# Remodelling a minibinder against a *Prosthecochloris* histidine kinase

The binder covers a largely hydrophobic surface on a histidine kinase from *Prosthecochloris*, formed by helices and a strand near the N-terminus. The target sequence may represent one domain of the protein. All structures and binding effects described here are computed, not measured.

Target: MKLPPEGSFIMRSLHNPAGRDLAGQEAILLVDADPAIRKITRLLLHSFGYTVATASDGDEALHLVSHTQRPVDMLLTGNLSPCQNGHFLPEQMMLHQHKLKVLYMSEHFIDVLMLPSRIHGPIYFLGKPFTYMELLLKVREVFDEAENQLLRK

Starting binder: SSVDVTIDGIRVHGEITKNPDGTFDVEVTARGLNRKGRPVEVTILLENLDLDEEDAELLRKILIPMAVEMVQNN

Modelled complex:
């Protein structure tokens, strides 16, 4: 039996100005109510190296996080509704993971700004509609920018 | 399996290969002119994916327009 080699992702391009590596190995929790969006987005991110868990809403996401021991590096969420306990998912996750990056997917940035949420740190936003290239680029931008931000202090 | 398609004047070839260990390789190559009229070739190659065949086919469908965008924006 032959095990797959490490670094199973290869990007090759000629004259590609976005030729930076879109791959990663970070852990992402994807939350979206649409099962087709969850399947396609997970497939794409997984194919580029990310570890992806999915949930349909905030309550399922909290249940999943409570029963896994692996840290989550990014919450990628289209969910803007509070959980059954009245609190928002990012608030609840940040209680235990203060380095968590939250990337919202929404049609309008104002919807995210008007959330009564008590998260710490910058709010990251990807505006619908977006292409999958825009998604991959934004995910890398958020991870890379946060690292640079820490290094500045 | 393979597919060939042309989108916005850009020729795209997509190929799925099943490896002996049951993993899949997905390769999408796009060739055409960028917005400046210069010839560009982009290859997206993802190897040894732990996917079933249905998901490999879906991934190829996703990568085709992505490769076109990469040519156009190069």

The 74-residue binder meets this surface mainly through helix 1 and strand 4. Its L58, L59, I62, L63 and M66 rest on a patch that includes target I40, L43, F48, Y132 and M133, and its D55 forms a salt bridge with target K39. Each trial modifies the parent, the best design so far. Substitutions always refer to the binder.

## Trial 1: T43→A/L63→F/E69→S

If the binder undergoes T43→A/L63→F/E69→S, its complex is predicted to form far less readily. In the parent, strand residue T43 grazes target M11, R12 and S13, while helix residues L63 and E69 contact target F48 and T131, respectively. A bulkier ring could crowd F48, and serine may be too short to keep the hydrogen bond to T131, but no reliable pose emerges to test either idea.

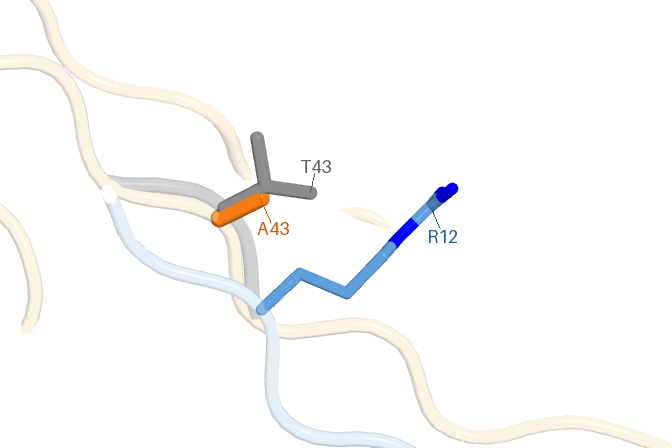
T43→A near target R12, overlaid on the parent's pose, with the old side chain gray, the new one orange and target residues blue. The close-ups each come from a single predicted structure, whose polar contacts are dashed; the text follows the consensus of the predictions, so the two can differ.

## Trial 2: D55→V

Following D55→V, the binder is expected to bind much more weakly, and its placement becomes uncertain. Valine cannot make the salt bridge from helix 1 to target K39. Since nothing else changes, this charge pair probably helps anchor the helix.

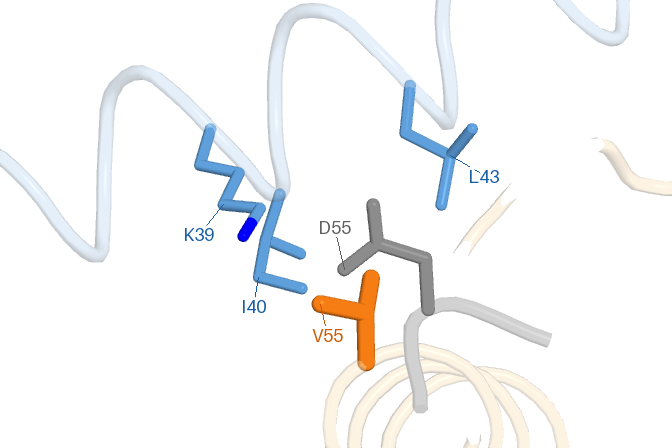
D55→V beside target K39, I40 and L43.

## Trial 3: L45→V

L45→V — predicted call: no appreciable difference. Leucine on strand 4 only brushes target F9 and I10. With valine, the pose shifts and the backbone hydrogen-bonds to target M11, R12 and S13. Valine suits strands, yet the new bonds bring no clear gain, and the substitution is dropped.

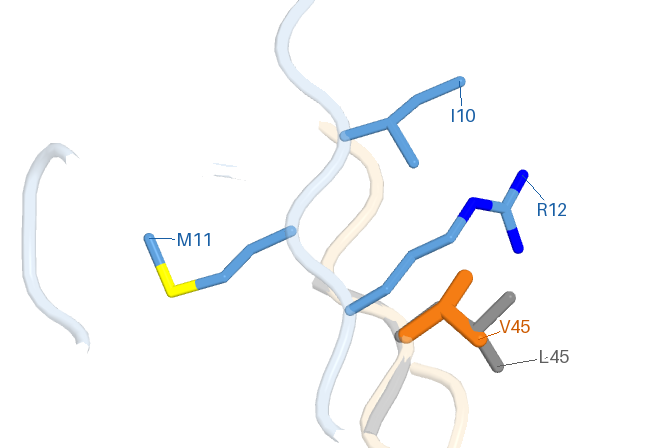
L45→V near target I10, M11 and R12, with the parent overlaid on the new pose.

## Trial 4: E47→M/I62→V/L63→R

On this prediction, E47→M/I62→V/L63→R would make binding far weaker. Strand residue E47 is peripheral, but I62 lies against target I40 and Y132, and L63 against target F48. Shortening one helix side chain and charging its neighbour plausibly spoils this hydrophobic core, although the variant cannot be placed with confidence.

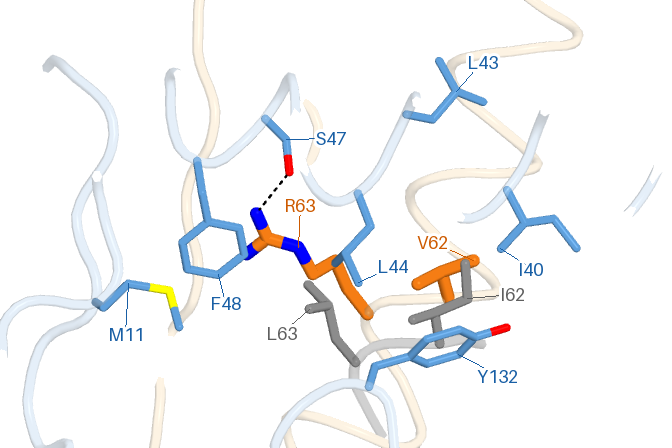
I62→V/L63→R amid target I40, L43, L44, F48 and Y132.

## Trial 5: L46→H

If the binder undergoes L46→H, its complex is predicted to form more readily. Leucine on strand 4 contacts target F9 and F48. In a shifted pose, histidine keeps the F48 contact, lies against target S47 and hydrogen-bonds to its backbone. L58 also gains contact with target K39, and I62 with target L44. A ring able both to pack and to hydrogen-bond seems suited to this partly polar spot. This variant becomes the parent.

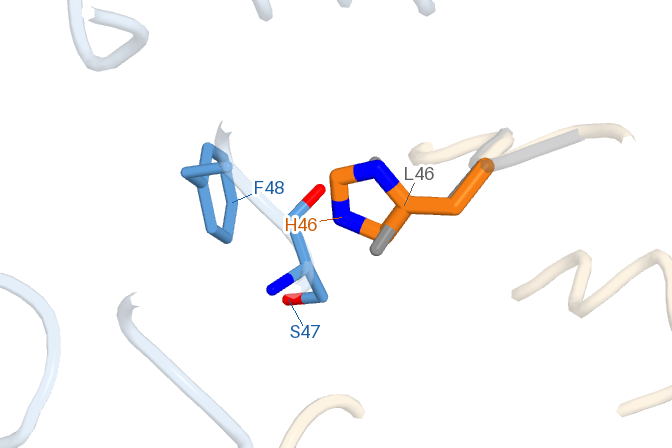
L46→H beside target S47 and F48, with the earlier binder overlaid on the new pose.

## Trial 6: L49→A/E69→R/M70→L

Following L49→A/E69→R/M70→L, modelled binding is much weaker, with no dependable pose. In the parent, strand residue L49 grazes target S47, E69 hydrogen-bonds to target T131, and M70 rests on target M133. Arginine might have relieved the repulsion between E69 and target E134, but any such benefit fails to show in this combination.

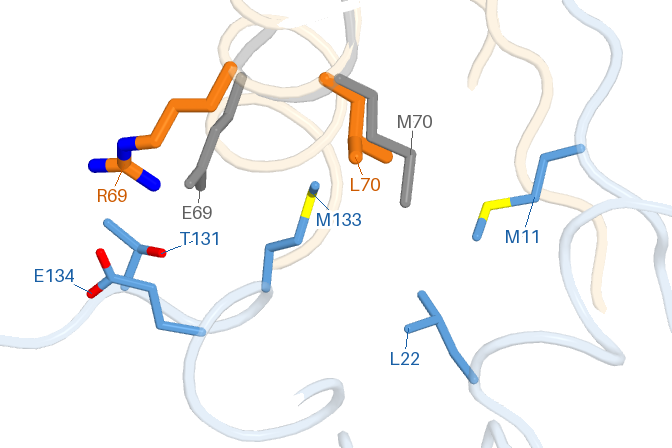
E69→R/M70→L near target T131, M133 and E134, overlaid on the parent's pose.

## Trial 7: N74→F

N74→F — predicted call: about the same. The terminal asparagine has no persistent target contact in this parent, whereas phenylalanine reaches target F9. An aromatic contact may be worth little on a mobile chain end. N74 stays.

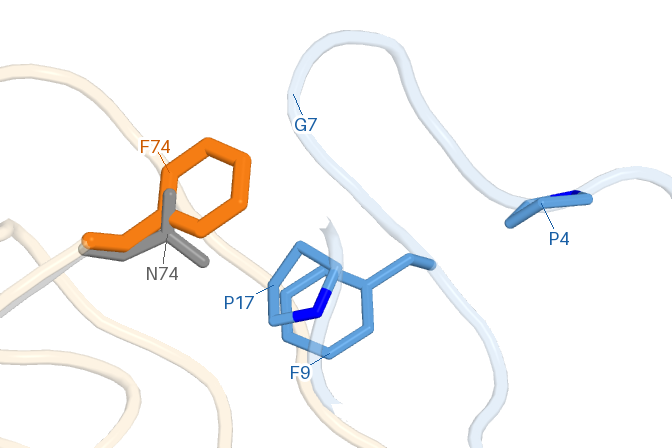
N74→F near target P4, F9 and P17.

## Trial 8: E41→D/L51→V/L59→R

On this prediction, E41→D/L51→V/L59→R would weaken binding greatly. Strand residue E41 makes only glancing contacts, but loop residue L51 and helix residue L59 both cover target L43. A smaller side chain and a charged one could leave that leucine poorly covered. With no trustworthy pose, this remains an inference.

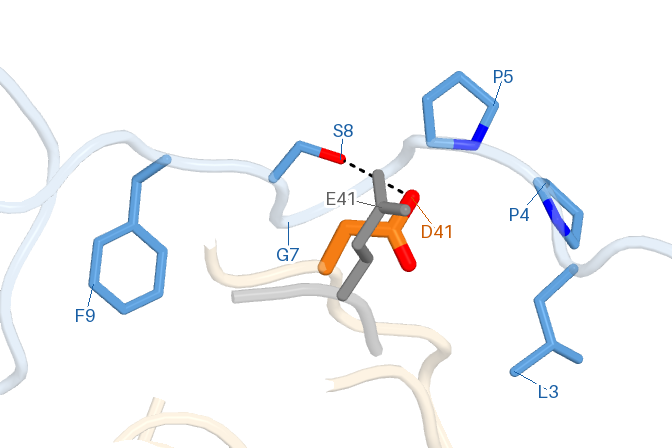
E41→D near target G7, S8 and F9.

## Trial 9: E47→L

If the binder undergoes E47→L, its complex is expected to form less readily. This strand 4 position trades a faint contact with target H15 for faint ones with target G7, S8 and F9. As the pose shifts, L51 leaves target L43, while L49 gains contacts and E54 pairs with target K39. These mixed changes do not clearly explain the loss.

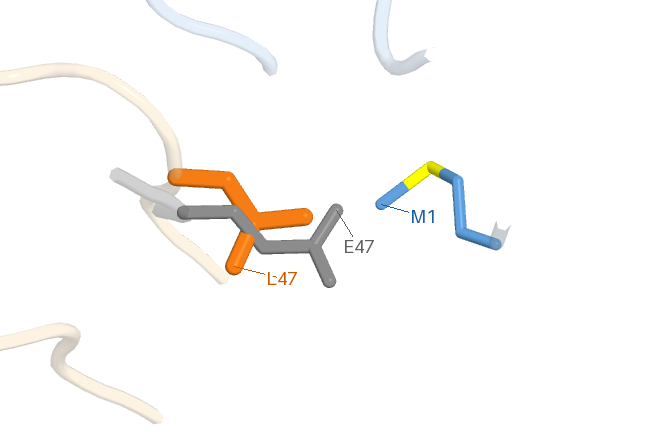
E47→L with target M1, the parent overlaid on the new pose.

## Trial 10: V42→M/L49→S/E54→A

Following V42→M/L49→S/E54→A, predicted binding is weaker. Methionine on strand 4 makes a new contact with target S13, but positions 49 and 54 lose their light contacts with target S47 and K39. The pose shifts and binder H46 loses target F48, which may outweigh the added contact.

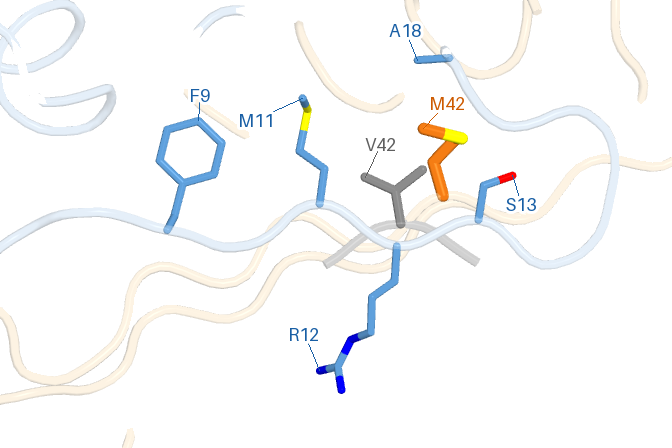
V42→M near target F9, M11 and S13.

## Trial 11: R38→Y/E41→T/D55→V

R38→Y/E41→T/D55→V — predicted call: far worse, with no well-defined pose. The two strand residues have little or no target contact in the parent, whereas D55 pairs with target K39 and touches target L43. D55→V alone was very damaging in trial 2, making it the likeliest cause.

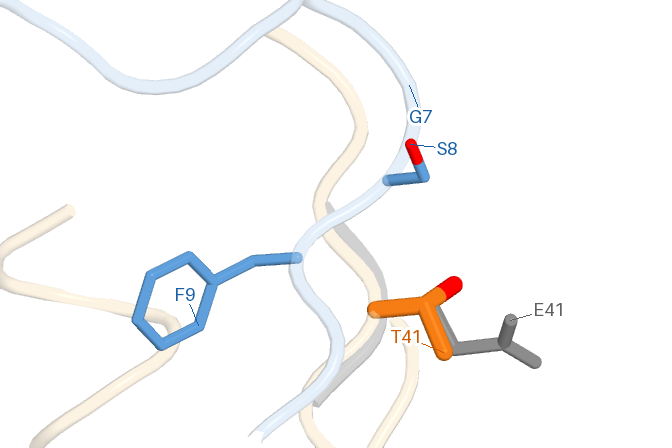
E41→T near target G7, S8 and F9, overlaid on the parent's pose.

## Trial 12: R38→M/H46→A/M70→T

On this prediction, R38→M/H46→A/M70→T would make binding weaker. Position 38 stays clear of the target. Alanine loses the histidine's hydrogen bond to target S47 and its contact with target F48, and threonine only skims target M133. In the shifted pose, I62 also loses target L44. The trimming undoes contacts gained in trial 5, though either shortened side chain could contribute to the decline.

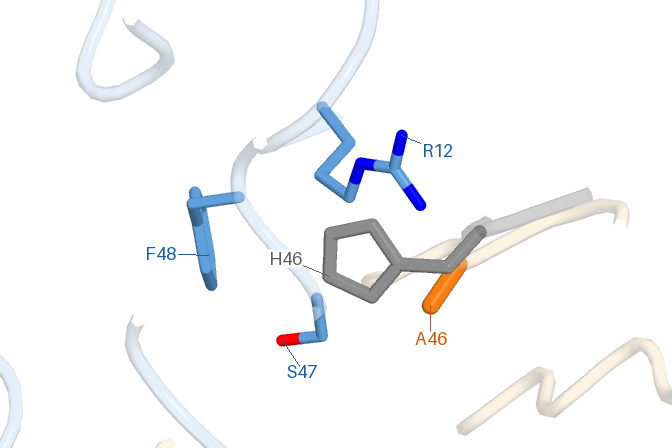
H46→A near target R12, S47 and F48.

## Trial 13: H46→N/D55→E/L58→N

If the binder undergoes H46→N/D55→E/L58→N, its complex is predicted to form far less readily, and no convincing pose is found. Asparagine lacks the histidine ring that meets target F48. Glutamate keeps the charge facing target K39 but lengthens its reach, and N58 puts a polar group where leucine covered target L43. Any of these could be responsible.

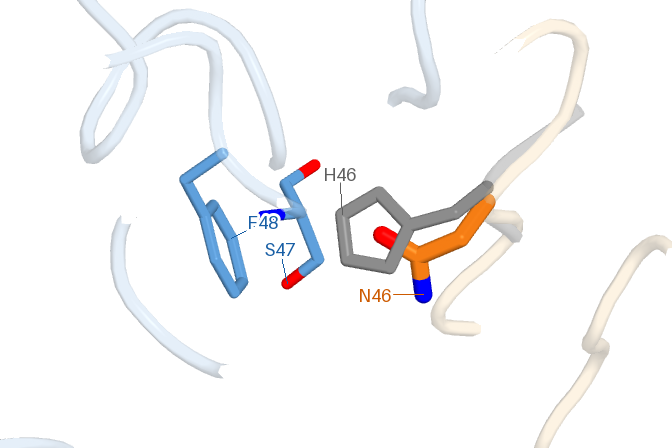
H46→N beside target S47 and F48, overlaid on the parent's pose.

## Trial 14: E41→N/E53→D/P65→D

Following E41→N/E53→D/P65→D, the binder is predicted to bind more strongly. Where E41 grazed the target strand, N41 contacts target S8 and forms backbone hydrogen bonds with target G7 and F9. T43 adds another to F9, extending the strand pairing. In helix 1, D53 makes no steady contact, while D65 gains one with target Y132. Removing proline may also regularize the helix. The contributions cannot be separated, and all three substitutions are carried forward.

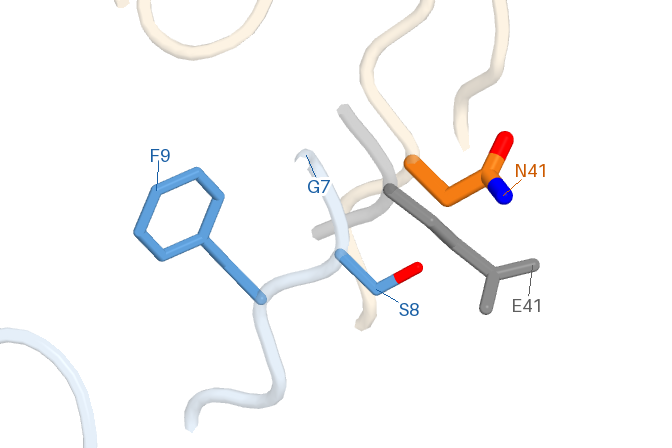
E41→N alongside target G7, S8 and F9.

## Trial 15: L45→Y/L49→E/E54→D

L45→Y/L49→E/E54→D — predicted call: far worse. In this parent, the L45 backbone hydrogen-bonds to target M11 and S13, but Y45 merely brushes target R12. E49 loosens the contact with target S47, and the shorter D54 loses the salt bridge that E54 now makes with target K39. N41 also leaves target S8. Disrupted strand pairing is a plausible part of the loss.

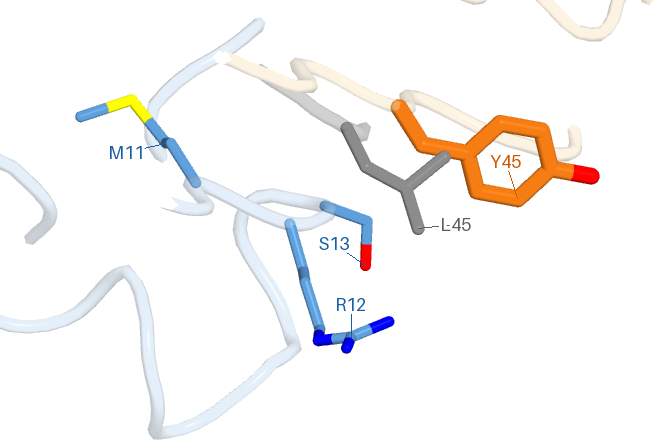
L45→Y near target M11, R12 and S13.

## Trial 16: L33→F/V42→A/L45→V

On this prediction, L33→F/V42→A/L45→V would make binding stronger. Position 33 on strand 3 remains off the interface, position 42 still grazes target F9, and V45 keeps the backbone bonds to target M11 and S13. E69 gains a hydrogen bond to the backbone of target Y132. These contacts explain little, and L45→V alone was neutral in an earlier parent, so no single substitution earns the credit. All three are kept.

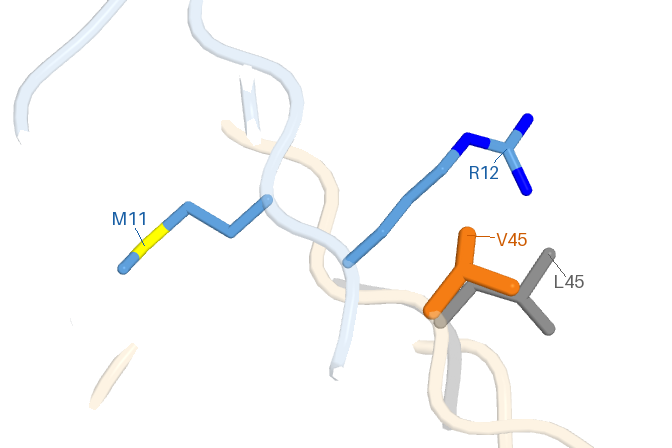
L45→V beside target M11 and R12.

## The final design

The trial 16 variant is the best overall. It has a confidently modelled interface and is predicted to bind far better than the start, carrying L33→F/E41→N/V42→A/L45→V/L46→H/E53→D/P65→D.

Final binder: SSVDVTIDGIRVHGEITKNPDGTFDVEVTARGFNRKGRPVNATIVHENLDLDDEDAELLRKILIDMAVEMVQNN

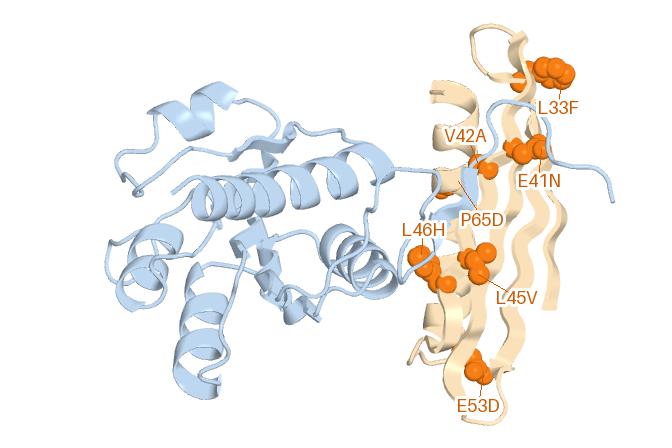
The final complex, with the target pale blue, the binder pale orange and side chains that differ from the start as orange spheres.

## What this target wants from a binder

The predictions favor a paired strand beside a hydrophobic helix face. Binder N41, T43 and V45 pair with target F9, M11 and S13 through the backbone, so these positions appear to need side chains that leave the pairing undisturbed. Position 46 favors histidine, which both packs on target F48 and hydrogen-bonds to target S47.

On the helix, the models favor nonpolar side chains at 58, 59, 62, 66 and 70, covering target L43, L44, F48, Y132, M133 and their neighbours. Polar residues border this face: D55 pairs with target K39, D65 meets target Y132, and E69 contacts target T131 and Y132.

The clearest changes to avoid, each predicted to weaken binding on its own, are D55→V and E47→L. Charges at 59 or 63, tyrosine at 45 and smaller residues at 46 also appear unfavorable, although they were tried only alongside other substitutions.